# Mutating a minibinder against a response regulator receiver protein

The target was a response regulator receiver protein from Cytophagales.

Target sequence: MATPSLNTPQSLATFVCLVDDTADYRSLVELIFKGYLPGCSLRSFENGQAFLNTLQQLSEKPNLVLLDQHMPGLSGYQTLVALKQQAQYRFIPIVMMSADASHSEISSFYGAGAATFLPKPMDFNTLTETLLTACQYASKLA

Starting binder sequence: SKLARGKALVARAVEEGTEEARREAREYLSKNPKVGYQIRLLQSFDDAEEDAALDVLVRIGKNSKNPELKQAAQEFAELIEERRAQ

Co-folded model of the target and the binder:
Amino acid sequence: MATPSLNTPQSLATFVCLVDDTADYRSLVELIFKGYLPGCSLRSFENGQAFLNTLQQLSEKPNLVLLDQHMPGLSGYQTLVALKQQAQYRFIPIVMMSADASHSEISSFYGAGAATFLPKPMDFNTLTETLLTACQYASKLA
Amino acid sequence: SKLARGKALVARAVEEGTEEARREAREYLSKNPKVGYQIRLLQSFDDAEEDAALDVLVRIGKNSKNPELKQAAQEFAELIEERRAQ
Repeated sequence: MATPSLNTPQSLATFVCLVDDTADYRSLVELIFKGYLPGCSLRSFENGQAFLNTLQQLSEKPNLVLLDQHMPGLSGYQTLVALKQQAQYRFIPIVMMSADASHSEISSFYGAGAATFLPKPMDFNTLTETLLTACQYASKLA
Repeated sequence: SKLARGKALVARAVEEGTEEARREAREYLSKNPKVGYQIRLLQSFDDAEEDAALDVLVRIGKNSKNPELKQAAQEFAELIEERRAQ
């Protein structure tokens, strides 16, 4: 009988940031993290500039960033370039996400230092499996 | 049902604590990933959090302009509702 511990220490949780301008998408991903991914914590941002500003004030850097390409103002690509130009953030793995990237766009993401590219998901199961894989990947790097 | 069997295997693995029971549960859930998602969801939300999550998912499923988000939210809501009906 009895589960040994009901607590997962938050200081040991793998920390993931999501940067995406679509509120419904952020809400869905937050619920998936809460419902399925208790070993990972998520913090979401509505745009690249909000993310970059907050990142300067965080005591712990994220283990992984999920970065949407198509955002108003500072695009995902521009945010990626800005992160990779700063020595303190250059090694944070960045996963670029887009619904419709061309081969040349994907190539430019890798050229700018993205860890990989993922198409934005088409269904709940694919999204959940993608996020689980990302969380597991980030956990191994931590 | 597949969910009922998955619940029973997980319950046995917890109750007995043997590696054999845990292996059987893991093998079943790897072959039936939707069942795994439903079981993990039960363990992660309390009732109030689940109600709040359903409200959000129903709203996205009705109102989102993005058909893929609509469908994903509807599928998530259905998983929660199916579990409650069991």

All structures and binding outcomes here are computed predictions, and none was tested experimentally.

1. The first mutant was Y37F+E49H+E75Y. Binder Tyr37 lay against target Tyr36 and Thr128 and hydrogen-bonded to Glu129, while binder Glu49 formed a salt bridge with target Lys34, and Glu75 hydrogen-bonded to the target's Phe124 backbone. The mutant was predicted to greatly underperform the parent sequence. It had no reliable docking position, perhaps because each mutation removed a polar group in use.

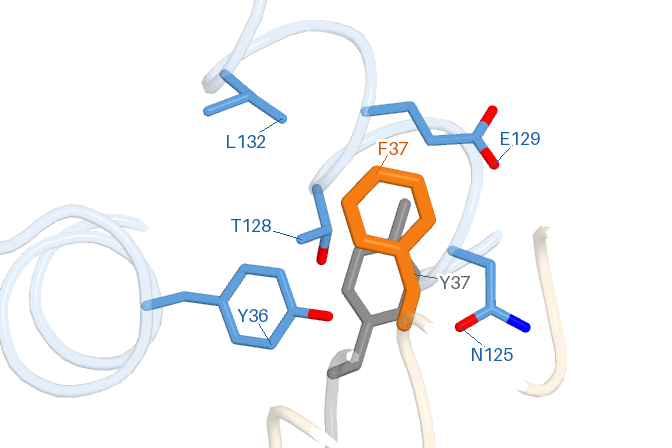
Y37F near target Tyr36, Thr128 and Glu129, with the old side chain gray, the new one orange and target residues blue. Dashes in these pictures mark polar contacts in a single prediction; the discussion ignores those that don't recur across predictions.

2. Y37H+R40F+F76W changed binder Tyr37 and Arg40, both touching target Tyr36, and Phe76, which nestled among target Leu31, Ile32, Tyr36 and Phe124. With these in place, the binder fell far behind in the prediction. No dependable complex emerged. Tryptophan may fit that hydrophobic patch poorly, though the other mutations could share the blame.

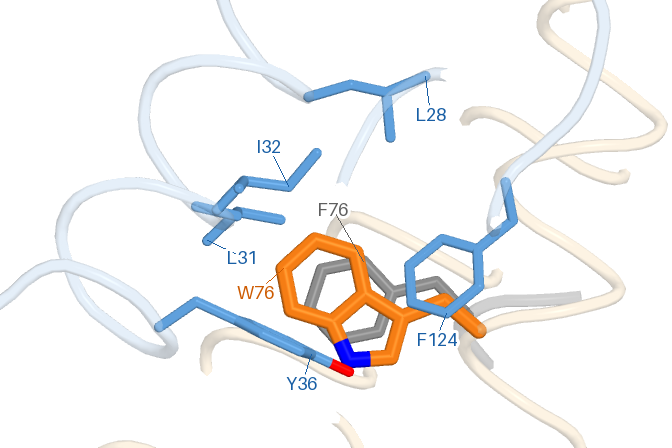
F76W with target Leu31, Ile32, Tyr36 and Phe124.

3. S44G+F45Y+F76A altered binder Phe76 along with Ser44, which hydrogen-bonded to the target's Gly35 backbone, and the loop residue Phe45, which covered target Lys34 and Gly35. The model suggested severely impaired binding. Placement was uncertain, plausibly because both the serine hydroxyl and the Phe76 ring were gone.

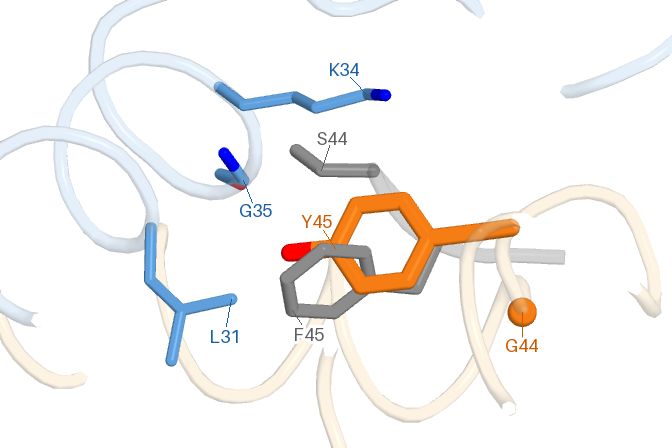
F45Y and S44G beside target Leu31, Lys34 and Gly35.

4. L57I+A72I+F76V replaced binder Leu57, in helix 4 against target Leu31, and Ala72 and Phe76, in helix 5 against target Phe124. The predicted interface was much less stable. It had no well-defined geometry. All the new residues were β-branched, which tends to suit helices poorly and may have upset the packing.

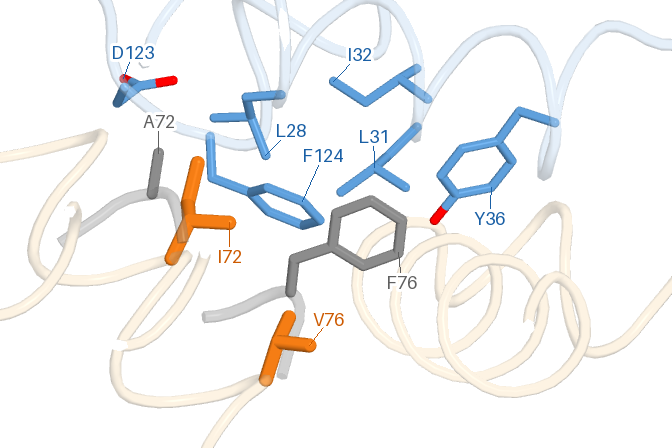
A72I and F76V near target Leu31, Ile32, Tyr36 and Phe124.

5. L57E+L69M+E75M changed binder Leu57 and Glu75, plus Leu69, which rested on target Asp24 and Tyr25. In the calculation, this appeared to compromise binding badly. The binder could not be placed reliably, and a carboxylate against nonpolar target Leu31 was one likely cost.

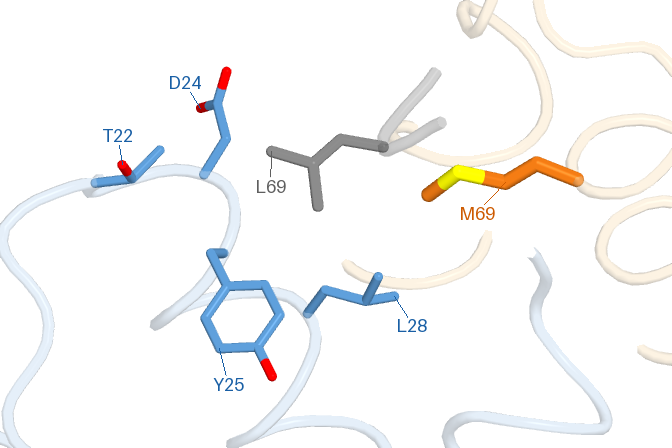
L69M laid onto the parent's pose, near target Asp24, Tyr25 and Leu28.

6. I60L+E75A+F76W altered binder Ile60, in helix 4 beside target Asp24, and the Phe124 neighbours Glu75 and Phe76. Its computed effect was to weaken binding sharply. Docking was unresolved, as with the earlier Trp76 mutant, although again tryptophan was not tested alone.

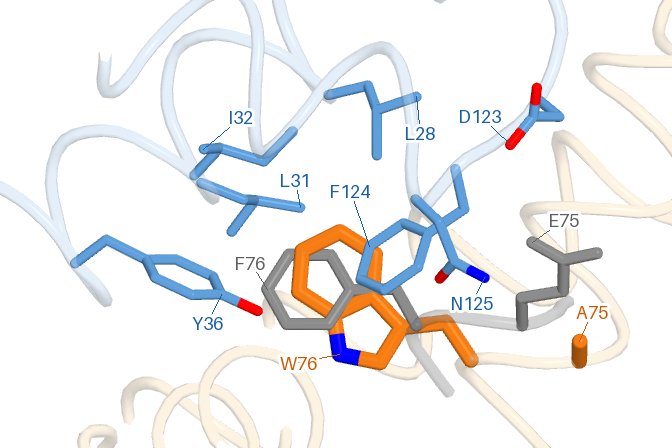
F76W and E75A near target Leu31, Tyr36 and Phe124.

7. A53H+A72G+F76S changed binder Ala53, which faced target Leu31, and Ala72 and Phe76, which faced target Phe124. Predicted binding was far below that of the parent sequence. No convincing complex formed. Histidine may have crowded Leu31, while glycine and serine would have left Phe124 poorly covered.

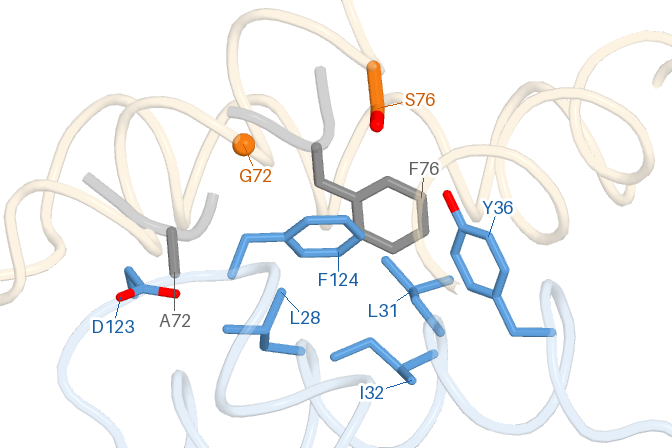
F76S and A72G laid onto the parent's pose, near target Leu31, Tyr36 and Phe124.

8. I60F+E75Q replaced binder Ile60, next to target Asp24, and Glu75, bonded to the target's Phe124 backbone. With this pair, the binder was predicted to do far worse. Its position was indeterminate. Since glutamine can still accept a hydrogen bond, I would suspect the bulky phenylalanine, but the two were not separated.

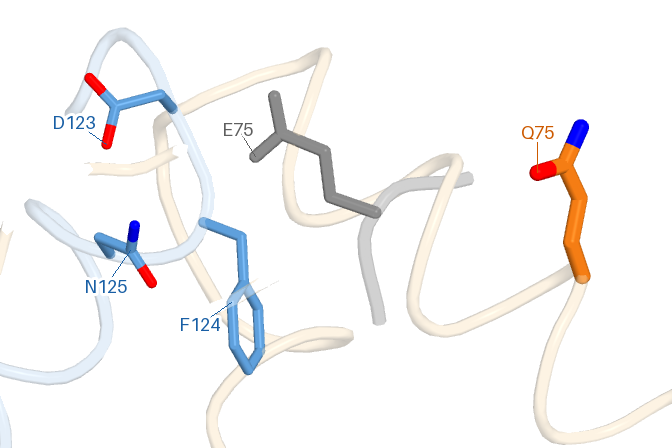
E75Q laid onto the parent's pose, beside target Asp123, Phe124 and Asn125.

9. L41F+E68K+E75A changed binder Leu41, in helix 3 over target Gly35 and Tyr36, Glu68, against target Met122, and Glu75, against target Phe124. This probably impaired binding, according to the model. The new residues kept those neighbours, binder Phe41 made a backbone-to-backbone hydrogen bond with target Gly35, and binder Tyr37 reached target Leu132. However, the bonds from binder positions 44 and 75 to the target's backbone disappeared, which may have outweighed the gains.

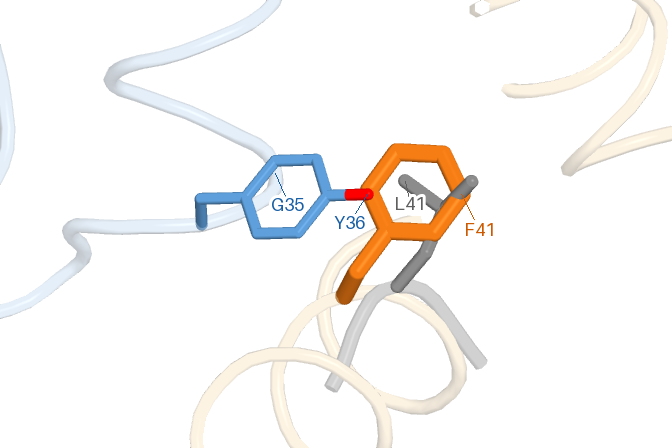
L41F over target Gly35 and Tyr36.

10. E15P+V56I+A73F involved binder Glu15, in helix 1 with no lasting target contact, Val56, against target Leu31, and Ala73, which grazed target Leu28. The modelled interface was far less stable. No trustworthy arrangement was found. Proline could have disrupted helix 1, and the larger side chains may have overfilled the interface.

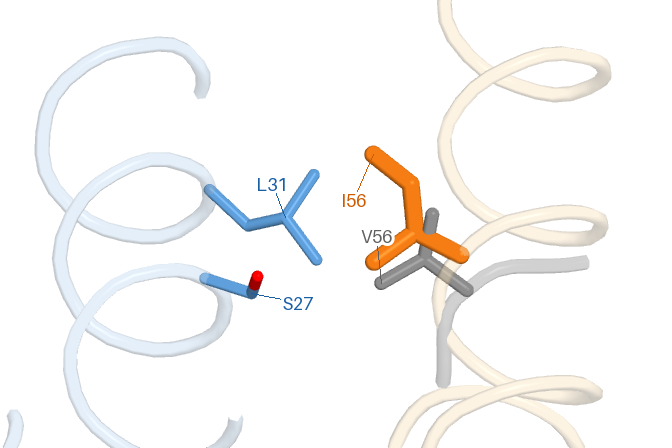
V56I beside target Ser27 and Leu31.

11. Y37F+L57E revisited binder Tyr37, bonded to target Glu129, and Leu57, against target Leu31. The pair appeared to compromise predicted binding severely. Like both earlier mutants carrying one of these mutations, it failed to dock convincingly. Burying a charge seemed the likelier problem, though the lost hydroxyl could have contributed.

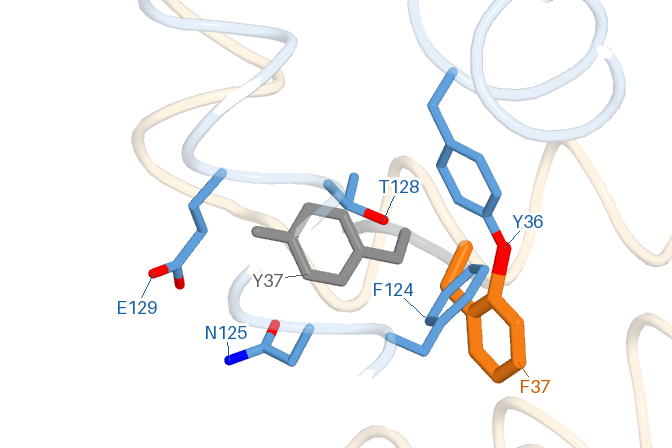
Y37F near target Tyr36, Asn125 and Glu129.

12. K2L+R40Q changed binder Lys2, in helix 1 with no persistent target contact, and Arg40, in helix 3 against target Tyr36. Its predicted effect was to strengthen binding, and it became the parent sequence. Binder Gln40 kept Tyr36 and added target Pro4, Leu2 stayed clear of the target, and binder Leu79 lost touch with target Phe124. A shorter, neutral side chain may have suited position 40, but these contacts did not clearly explain the gain.

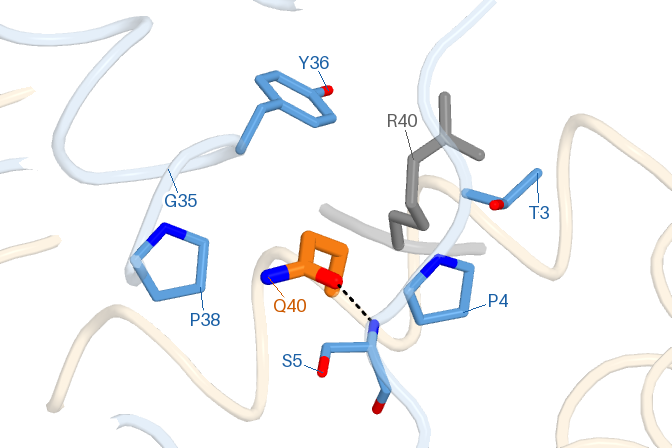
R40Q near target Pro4, Gly35 and Tyr36.

13. V35T+Y37R+E68Q altered binder Val35, in helix 3 without a steady target partner, Tyr37, now against target Met1 and Tyr36, and Glu68, against target Met122. The mutant was predicted to outperform the parent sequence and replaced it. Binder Arg37 lay along target Tyr36, bonded to it through its own backbone, and hydrogen-bonded to target Asn125. Gln68 kept Met122, and Thr35 made no regular contact. Binder Gln40 also bonded to the target's Tyr36 backbone, and Leu79 regained Phe124. The richer hydrogen bonding plausibly helped, though no single mutation could be credited.

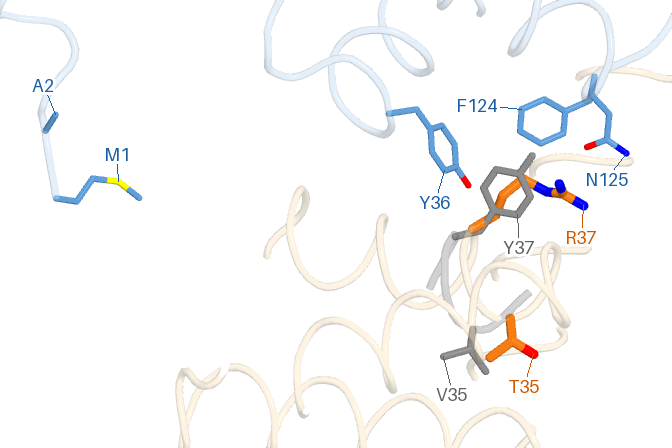
Y37R and V35T near target Met1, Tyr36 and Asn125.

14. F76L+L79R+E82R changed helix 5 at binder Phe76, in the hydrophobic patch, Leu79, against target Phe124, and Glu82, which had no consistent contact. With these mutations, the binder was expected to perform far worse. It found no settled position, possibly because a smaller residue and a charged one made poorer partners for Phe124.

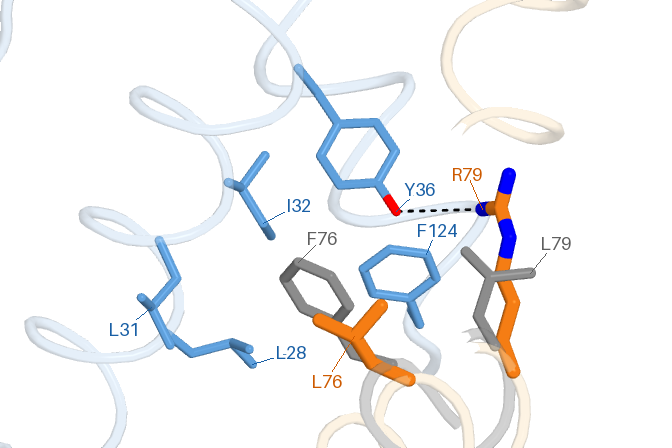
F76L and L79R near target Leu31, Tyr36 and Phe124.

15. D46S+F76L paired binder Asp46, a loop residue with no stable target contact, with Phe76, which spanned target Leu31, Ile32, Tyr36 and Phe124. The prediction was heavily impaired binding. Binder Leu76 kept Tyr36 and Phe124 but lost Leu31 and Ile32, and binder Leu69 left target Asp24. As Ser46 made no steady contact either, this was the best evidence that leucine could not fill the patch.

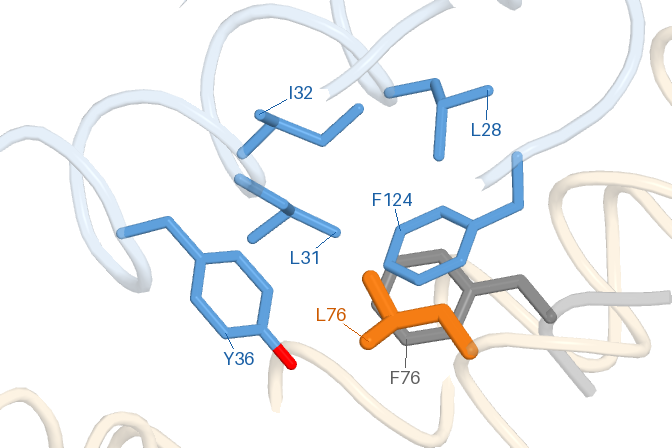
F76L with target Leu31, Ile32, Tyr36 and Phe124.

16. Q43L+L69I changed binder Gln43, in helix 3 with no regular partner, and Leu69, now touching target Asp24, Tyr25 and Leu28. The computed interface was less stable. Binder Leu43 reached target Thr3 and binder Ser64 bonded to target Asp24, but Ile69 lost Leu28. Binder Arg37 also lost its hydrogen bonds, and Phe45 slipped off target Leu31, suggesting that the binder sat less snugly.

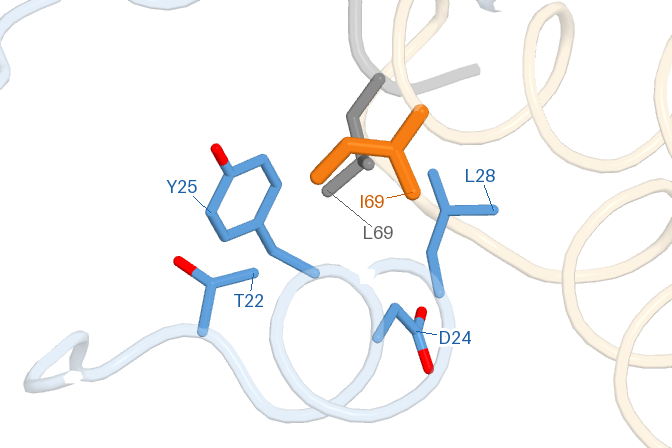
L69I beside target Asp24, Tyr25 and Leu28.

17. L69I+F76L replaced binder Leu69, against target Asp24, Tyr25 and Leu28, and Phe76, in the adjacent hydrophobic patch. In the model, binding appeared greatly compromised. No credible complex resulted, perhaps because the packing losses seen in the previous two mutants compounded.

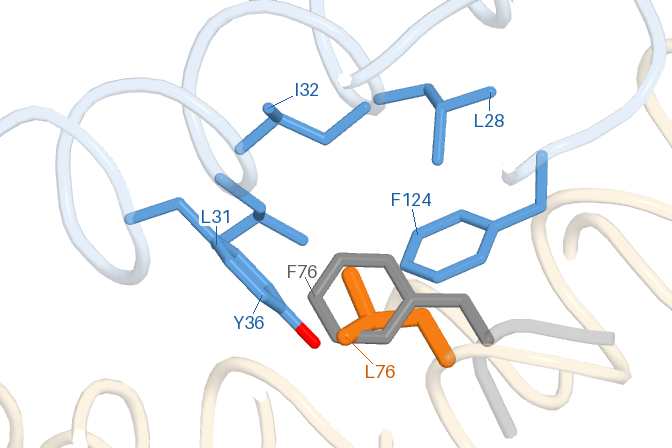
F76L near target Leu28, Leu31, Ile32, Tyr36 and Phe124.

The best design was mutant 13, carrying K2L+V35T+Y37R+R40Q+E68Q. Its interface was modelled with confidence, and it was predicted to bind far better than the starting binder.

Final binder sequence: SLLARGKALVARAVEEGTEEARREAREYLSKNPKTGRQIQLLQSFDDAEEDAALDVLVRIGKNSKNPQLKQAAQEFAELIEERRAQ

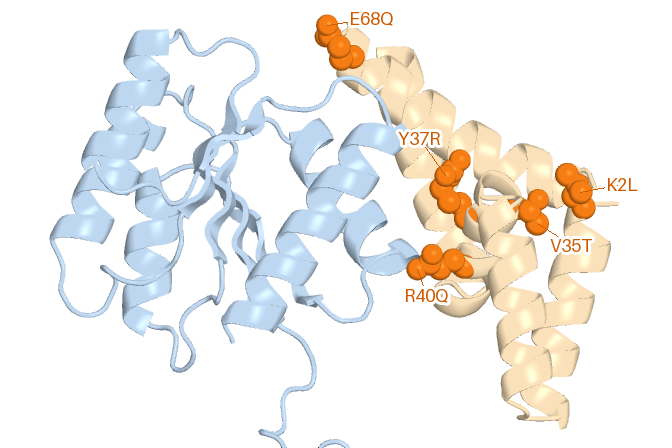
The final complex, with the target pale blue, the binder pale orange and side chains that differ from the start as orange spheres.

The predictions favored a hydrophobic centre with a hydrogen-bonded rim. Binder Phe76 spanned target Leu31, Ile32, Tyr36 and Phe124, and every mutant replacing it, whether with a larger or smaller residue, fared far worse. Around it, the favored design kept nonpolar side chains: Ala53, Val56 and Leu57 on target Leu31, Ala72 and Leu79 on Phe124, Ile60 and Leu69 near Asp24, and Leu41 and Phe45 over Gly35.

At the rim, the models favored polar side chains with nearby partners: binder Arg37 with target Asn125, Gln40 and Ser44 with the Tyr36 and Gly35 backbone, Glu49 with Lys34, and Glu75 with the Phe124 backbone, despite the like charge of nearby target Asp123. Neutral Gln68 was accommodated against target Met122.

The predictions argued against charge at binder position 57, resizing the central side chains, isoleucine at 69, and removing hydrogen-bonding groups at 44 or 75. Because mutations always came in combination, these preferences remain inferences, with Phe76 the best supported.